# Side-chain swaps in a minibinder against phage protein Gp37

The target is phage protein Gp37, from Gammaproteobacteria.

Target sequence, possibly a single domain of the protein: MTTLADIQAAMVATIKDKLPKLKTCEVHEGRFDANELKRVAGRCPAVYIACLGVGQPINEGSTFAPLRWGAFVVTKDAPRSDRNSQALNLVQAVNVILAAQAWGLDETRSEPERVTSQNLFSTSTSAQGVSMWAVTWTQEFQLDSGLDWDSLNDFLSAAGDSTTTDGAAITTQQTLPGATS

Starting binder sequence: SIEEEIDELISKALKFQMEILRNVDGDVDTSKLKVNLDGVTEMTFAELHAYFEEKLKKLEKKLEEEKAQ

In silico complex, binder last:
């Protein structure tokens, strides 16, 4: 079963393969605040991959959807390279990687489309002195490839059990009887 | 404190920019998109970025002045 999280991980793996000297390349939820910027500043140069949205599905024998993605490039000044130069080089590299990119996935149904790159944050503040850019694109993926309803239901039972275990102090948790059959 | 104001402004700026990136129709070029800030001023993404950068610089200056006292 290939999930949206697996698609996200394949993007990370592809970028790591092309840019092996990144200090950090990880999946991310794509939400940044001042505290998150402080956390990621210690891990630069970095690229974070996030799913930004799932568009309206199309049903033509299989289920496909346009997915919106973001690559967030975070850089910080280094002795021989300023953060803006690093960011522009990484943004350029990500744009090149995206050209006709299928991520090595059978689920990929289109090339990356509407690729745009935008600076989100480049002003030094008392916190960290980082630059952040976003490269965003839309790309169609098959959603129902390798979907296994039994595996999905087992996953839901495991998530419920983990939550119950973590709440050991008060164990009157309601079991989800419909989810485990 | 001024440091808390800076952090709040950074977080607000990033939240607003992320909402724009998430809510744009896949057919729309985000570099040309115009948005309403607080229902008063229509701005492009670049103008919004410049607006937040200018406000941050002012707060940083106030923070440096406070530390010099």

All structures and binding effects here are computed, not measured, and may be mistaken.

Design 1. Binding with leucine 14 to lysine is predicted to worsen sharply. In the starting binder, Leu14 sits on the first helix and rests against the target's Phe32, Asp33 and Leu37. With lysine there, no reliable bound arrangement emerges. The likely reason is the cost of burying a charge in a largely greasy patch. The starting binder remains the parent sequence, on which the next swap is made.

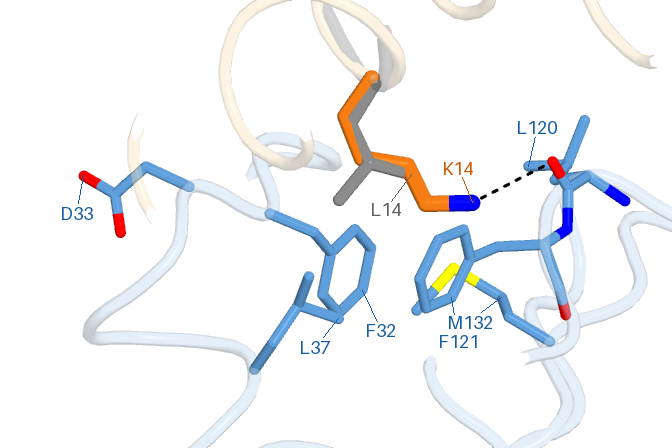
Leucine 14 to lysine, with the old side chain in gray, the new one in orange, and target residues including Phe32, Leu37 and Phe121 in blue. The close-ups each come from a single predicted structure, whose polar contacts are dashed; some don't hold up in repeat predictions, and the text doesn't count them.

Design 2. A note on serine 11 to phenylalanine: it greatly weakens predicted affinity for the target. The binder's Ser11, on the first helix, lies against target Asp33 and hydrogen bonds to the backbone of Ala34. The variant cannot be placed on the target with confidence. Phenylalanine lacks the hydroxyl for that bond, and its ring is probably too large for so close an approach. The swap is dropped.

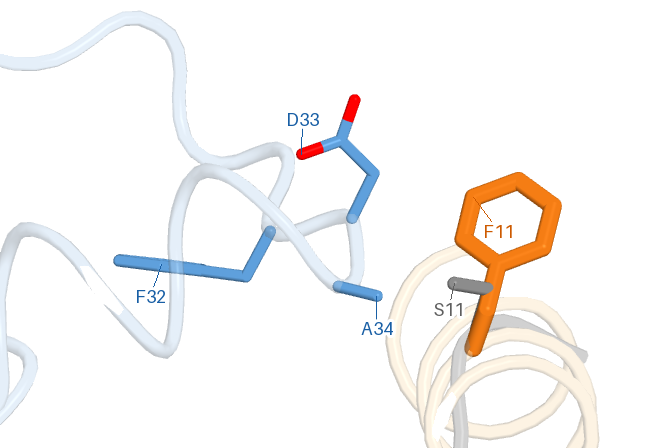
Serine 11 to phenylalanine beside target Phe32, Asp33 and Ala34.

Design 3. Leucine 21 to glutamate, within the binding region, is predicted to strongly disfavor binding. Near the end of the binder's first helix, Leu21 touches target Leu120, while its backbone hydrogen bonds to target Arg68. The glutamate version yields no trustworthy complex. Since glutamate could offer the same backbone bond, the trouble more plausibly lies in setting a carboxylate beside a hydrophobic residue. The parent sequence keeps Leu21.

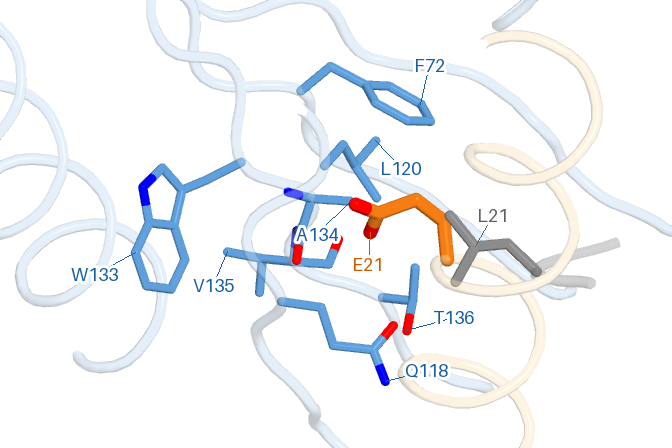
Leucine 21 to glutamate, with the variant laid onto the earlier design's pose, near target Phe72, Leu120, Ala134 and Thr136.

Design 4. Binding with methionine 18 to alanine is expected to hold. From the binder's first helix, Met18 reaches the target's Phe32, Phe72 and Leu120, whereas alanine only grazes Gly30. Binder Phe45 also loses target Leu120, but binder Leu21 picks up Phe72, which may partly compensate. A well-connected side chain can therefore be dispensable. With no gain, the parent sequence stays as it is.

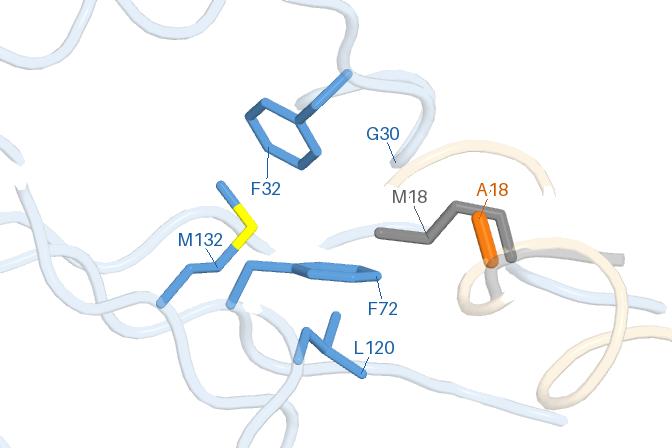
Methionine 18 to alanine among target Gly30, Phe32, Phe72 and Leu120.

Design 5. As for arginine 22 to asparagine, it weakens computed affinity. At the end of the binder's first helix, Arg22 hydrogen bonds to the backbone of target Glu29 and Gly30 and leans on Leu52, despite the nearby positive charge of target Arg31. Its own backbone bonds to target Arg68. Asparagine retains only a faint touch on Leu52, apparently being too short to reach the target loop. Arg22 stays.

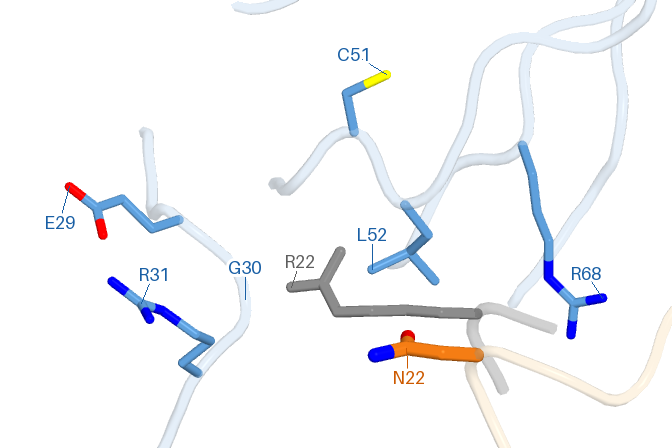
Arginine 22 to asparagine near target Glu29, Gly30, Arg31, Leu52 and Arg68.

Design 6. Aspartate 27 to histidine in the binder's loop, with lysine 57 to asparagine on its second helix, has a neutral influence on predicted binding. Asp27 forms a salt bridge with target Arg114, while histidine simply lies against it. Binder Asp25 takes over the salt bridge, which could explain the tolerance. Position 57 has no lasting target contact in either form. Neither swap is kept.

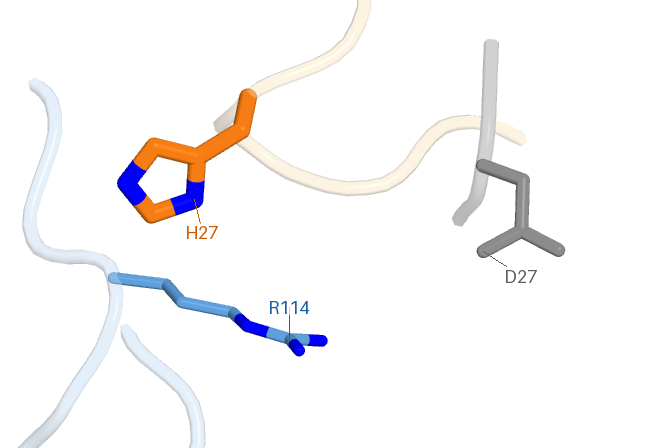
Aspartate 27 to histidine beside target Arg114, with the old binder laid onto the new pose.

Design 7. Binding with isoleucine 10 to valine and asparagine 36 to glutamate is predicted to improve. On the binder's first helix, valine is one carbon smaller than isoleucine but meets the same target residues, Ala34 and Phe121. Position 36, in the binder's loop, makes no stable contact before or after. The contacts do not explain the gain, and this design cannot separate the two swaps. Both enter the parent sequence.

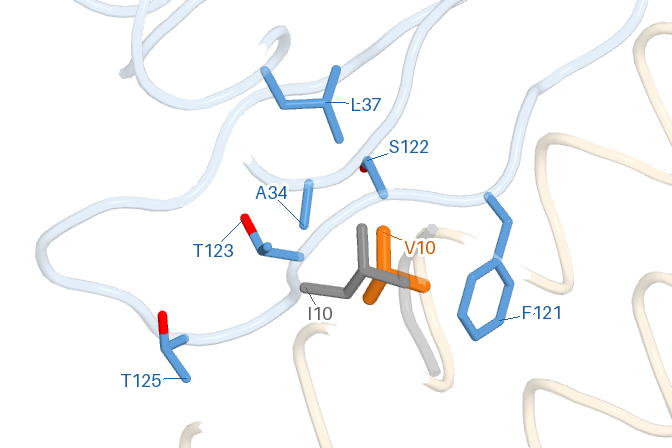
Isoleucine 10 to valine near target Ala34, Leu37 and Phe121.

Design 8. A note on serine 11 to tryptophan: it severely weakens modelled affinity. The parent's Ser11 still nestles against target Asp33 and bonds to the backbone of Ala34, but the variant finds no convincing way to dock. Tryptophan can donate a hydrogen bond, yet it fares as phenylalanine does, suggesting that this spot has no room for a large ring. The serine is retained.

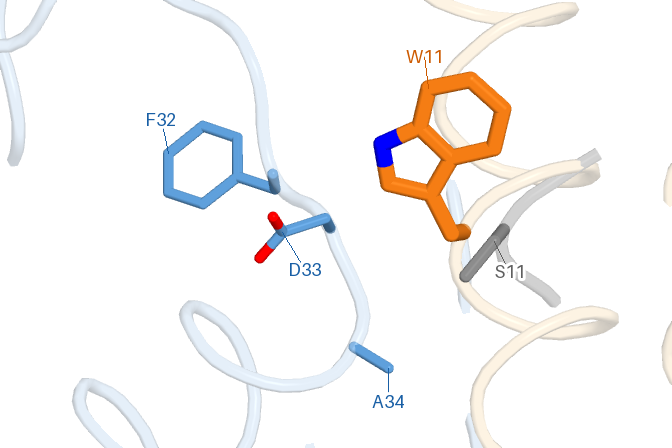
Serine 11 to tryptophan beside target Phe32, Asp33 and Ala34.

Design 9. Glutamine 17 to phenylalanine and glutamate 53 to valine, on the binder's first and second helices, have a neutral influence on computed binding. Phenylalanine preserves Gln17's contact with target Leu120 but gives up its hydrogen bond to the Phe121 backbone. Glu53 only brushes Phe121, and valine has no regular partner. Binder Leu14 loses target Leu37, while binder His49 and Glu60 gain bonds to the target backbone at Asn119 and Ser124, perhaps balancing the losses. The parent sequence is unchanged.

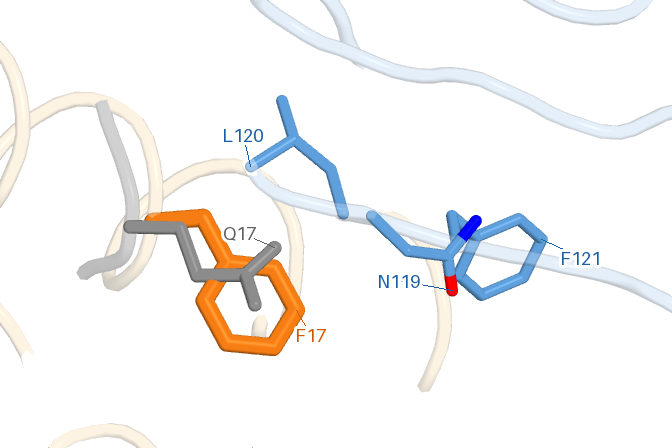
Glutamine 17 to phenylalanine beside target Asn119, Leu120 and Phe121.

Design 10. Binding with arginine 22 to lysine and asparagine 23 to serine is predicted to worsen. At the end of the binder's first helix, lysine still meets target Leu52 but loses arginine's bond to the Gly30 backbone and its contact with Arg31. Asn23 hardly reaches target Arg68, whereas serine bonds through its backbone to Arg68 and Arg114. Together with design 5, this hints that arginine's forked, hydrogen-bonding tip matters beyond its charge, although the serine may share the blame. Both swaps are discarded.

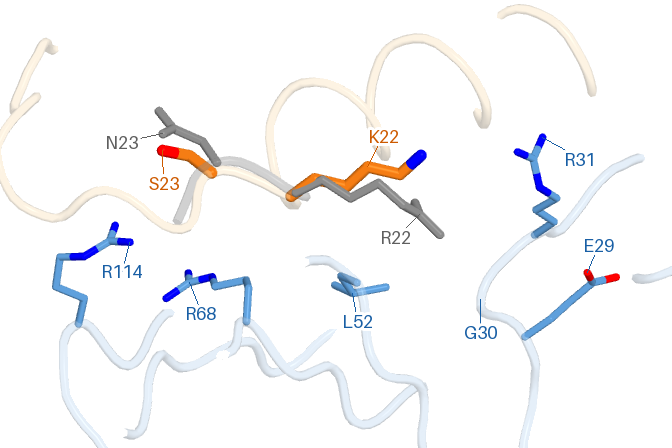
Arginine 22 to lysine and asparagine 23 to serine near target Gly30, Arg31, Leu52, Arg68 and Arg114.

Design 11. As for threonine 30 to glycine, it improves predicted affinity for the target. This binder loop residue bonds to target Gln118 in the starting complex, but has no steady contact in the parent sequence, and glycine has none either. Elsewhere, binder Asp25 settles against target Arg114, and binder Leu21 eases away from target Leu120 and Thr136. Glycine permits backbone angles that threonine resists, so it may let the loop sit more comfortably. Gly30 joins the parent sequence.

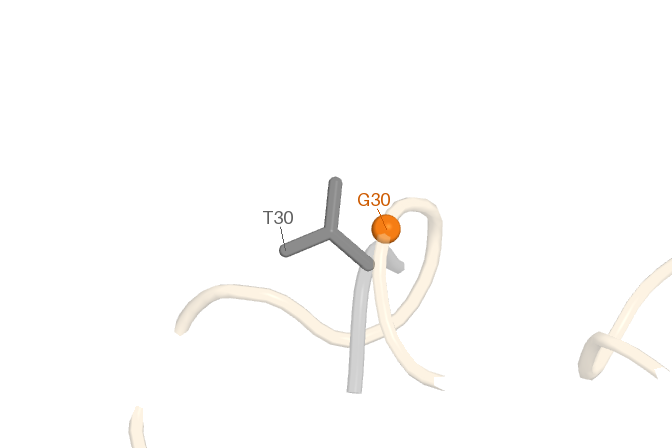
Threonine 30 to glycine, with no target residue close enough to be drawn.

Design 12. Valine 10 to isoleucine, within the binding region, is expected to have a neutral influence on binding. This restores the binder's original residue, and both side chains touch target Ala34 and Phe121. Binder Arg22 loses its contact with target Leu52. The result hints that the gain in design 7 owes more to Glu36 than to Val10, though the loop has since changed and Glu36 is never tested alone. Val10 stays.

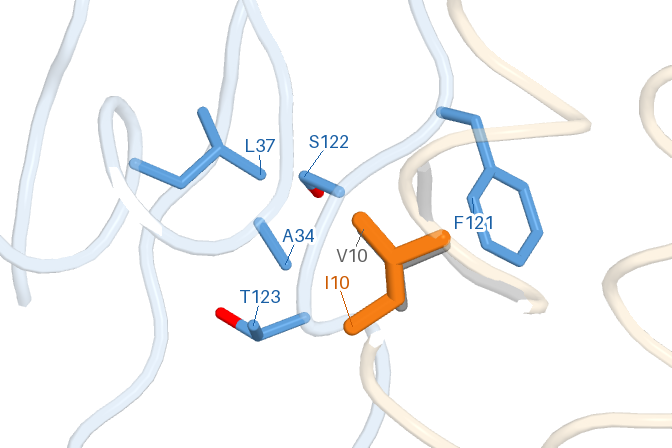
Valine 10 to isoleucine near target Ala34, Leu37 and Phe121.

Design 13. Binding with leucine 21 to valine and aspartate 25 to serine is computed to worsen greatly. The parent's Leu21 only skims the target, while valine contacts target Ala134 and makes a backbone bond to Arg68. In the binder's loop, Asp25 has a salt bridge to target Arg114 and a hydrogen bond to Thr138, which serine trades for a bond to Arg68. The lost charge pair is a plausible cause, but valine also suits helices less well than leucine. Neither swap is isolated, and neither is carried forward.

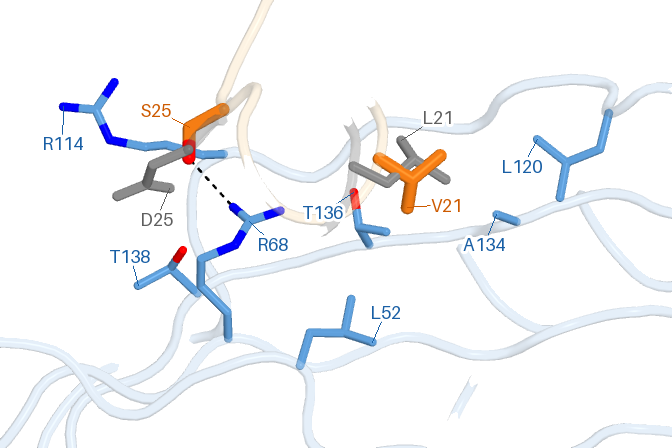
Leucine 21 to valine and aspartate 25 to serine near target Arg68, Arg114, Ala134 and Thr138.

Design 14. A note on leucine 14 to phenylalanine with phenylalanine 52 to tyrosine: the pair weakens predicted affinity. Binder Leu14 now fits among target Phe32, Asp33, Leu37, Phe121 and Met132. The ring replacing it gains Leu120 but loses Asp33 and Phe121. On the binder's second helix, position 52 meets Phe121 in either form. A poorer shape match at 14 may be responsible, though tyrosine's added hydroxyl could also contribute. The parent sequence stands.

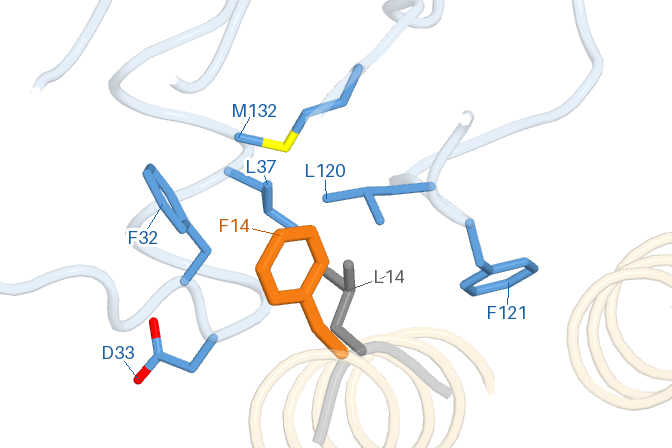
Leucine 14 to phenylalanine among target Phe32, Leu37, Leu120, Phe121 and Met132.

Design 15. Leucine 14 to alanine, within the binding region, strongly disfavors modelled binding. Of leucine's broad set of target contacts, only glancing ones with Phe32 and Phe121 survive. Binder Leu21 gains target Phe72 and Leu120, and binder Asp25 pairs with target Arg68, without rescuing the design. Alanine probably leaves the hydrophobic pocket underfilled. Alongside lysine and phenylalanine, it points to a need for both nonpolar character and suitable size. Leu14 is kept.

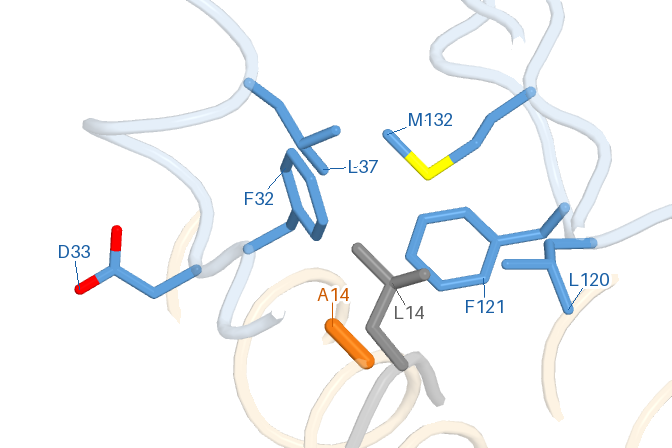
Leucine 14 to alanine among target Phe32, Leu37, Phe121 and Met132.

Design 16. Binding with phenylalanine 52 to aspartate is predicted to worsen steeply. The binder's Phe52 rests on target Phe121, while aspartate finds no lasting partner and the binder shifts on the target. Binder Ala13 and Gln17 also lose their hold on Phe121, and new contacts, including a salt bridge from binder Glu19 to target Arg31, do not make up for it. The ring seems to help seat Phe121 between the binder's helices. The swap is set aside.

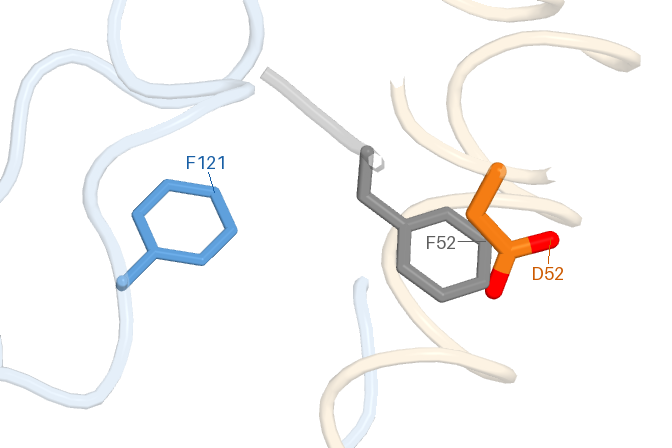
Phenylalanine 52 to aspartate beside target Phe121.

Design 17. As for aspartate 29 to glutamate with glutamate 60 to aspartate, the pair leaves expected affinity as it is. In the binder's loop, position 29 goes from hydrogen bonding with target Gln118 to resting against it. On the second helix, position 60 moves its hydrogen bond from target Thr125 to Ser126. Other contacts come and go around target Leu120 and Phe121. Both swaps preserve charge, and these polar sites appear to accept either length. Neither is adopted.

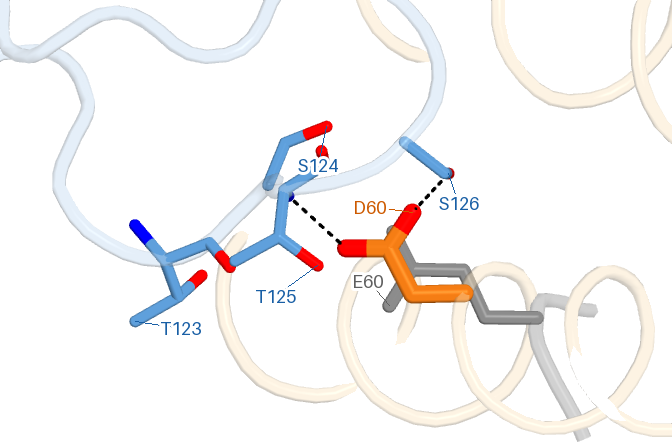
Glutamate 60 to aspartate near target Thr123, Ser124, Thr125 and Ser126.

The best binder overall is design 11, which carries isoleucine 10 to valine, threonine 30 to glycine and asparagine 36 to glutamate. It is predicted to bind far better than the starting binder, and its interface is modelled with confidence.

Final binder sequence: SIEEEIDELVSKALKFQMEILRNVDGDVDGSKLKVELDGVTEMTFAELHAYFEEKLKKLEKKLEEEKAQ

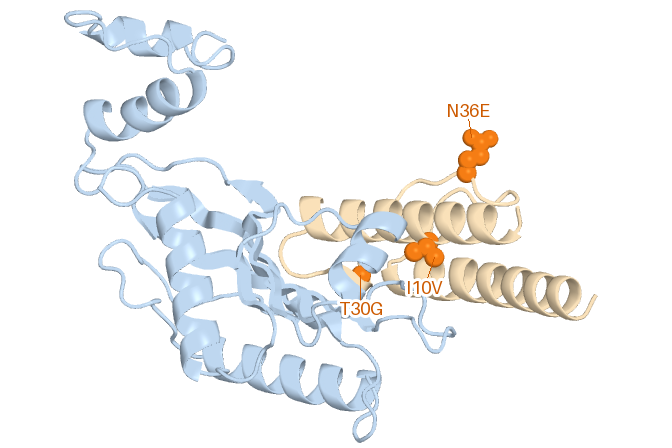
The whole final complex, with the target in pale blue, the binder in pale orange, and the side chains that differ from the start as orange spheres.

Against this target, the predictions favor a closely fitted hydrophobic center. Binder position 14 calls for a leucine-sized nonpolar side chain among target Phe32, Leu37, Phe121 and Met132. Position 52 favors a nonpolar ring against Phe121, which binder Val10, Ala13, His49 and Leu56 also surround. Valine and isoleucine serve about equally at position 10.

Around that center, the predictions favor a small serine at binder position 11, bonding to the target's Ala34 backbone, and arginine at 22, reaching the target's Gly30 backbone. An acidic residue at 25 facing target Arg114 also looks valuable, though that evidence comes from paired swaps. In the binder's loop, glycine at 30 is favored, and possibly glutamate at 36, although neither has a steady target contact. Binder positions 17, 18, 27, 29, 53, 57 and 60 tolerate the swaps tried.

The predictions argue against bulky rings at binder position 11, against a charged or very small side chain at 14, against acids at 21 or 52, and against shortening Arg22.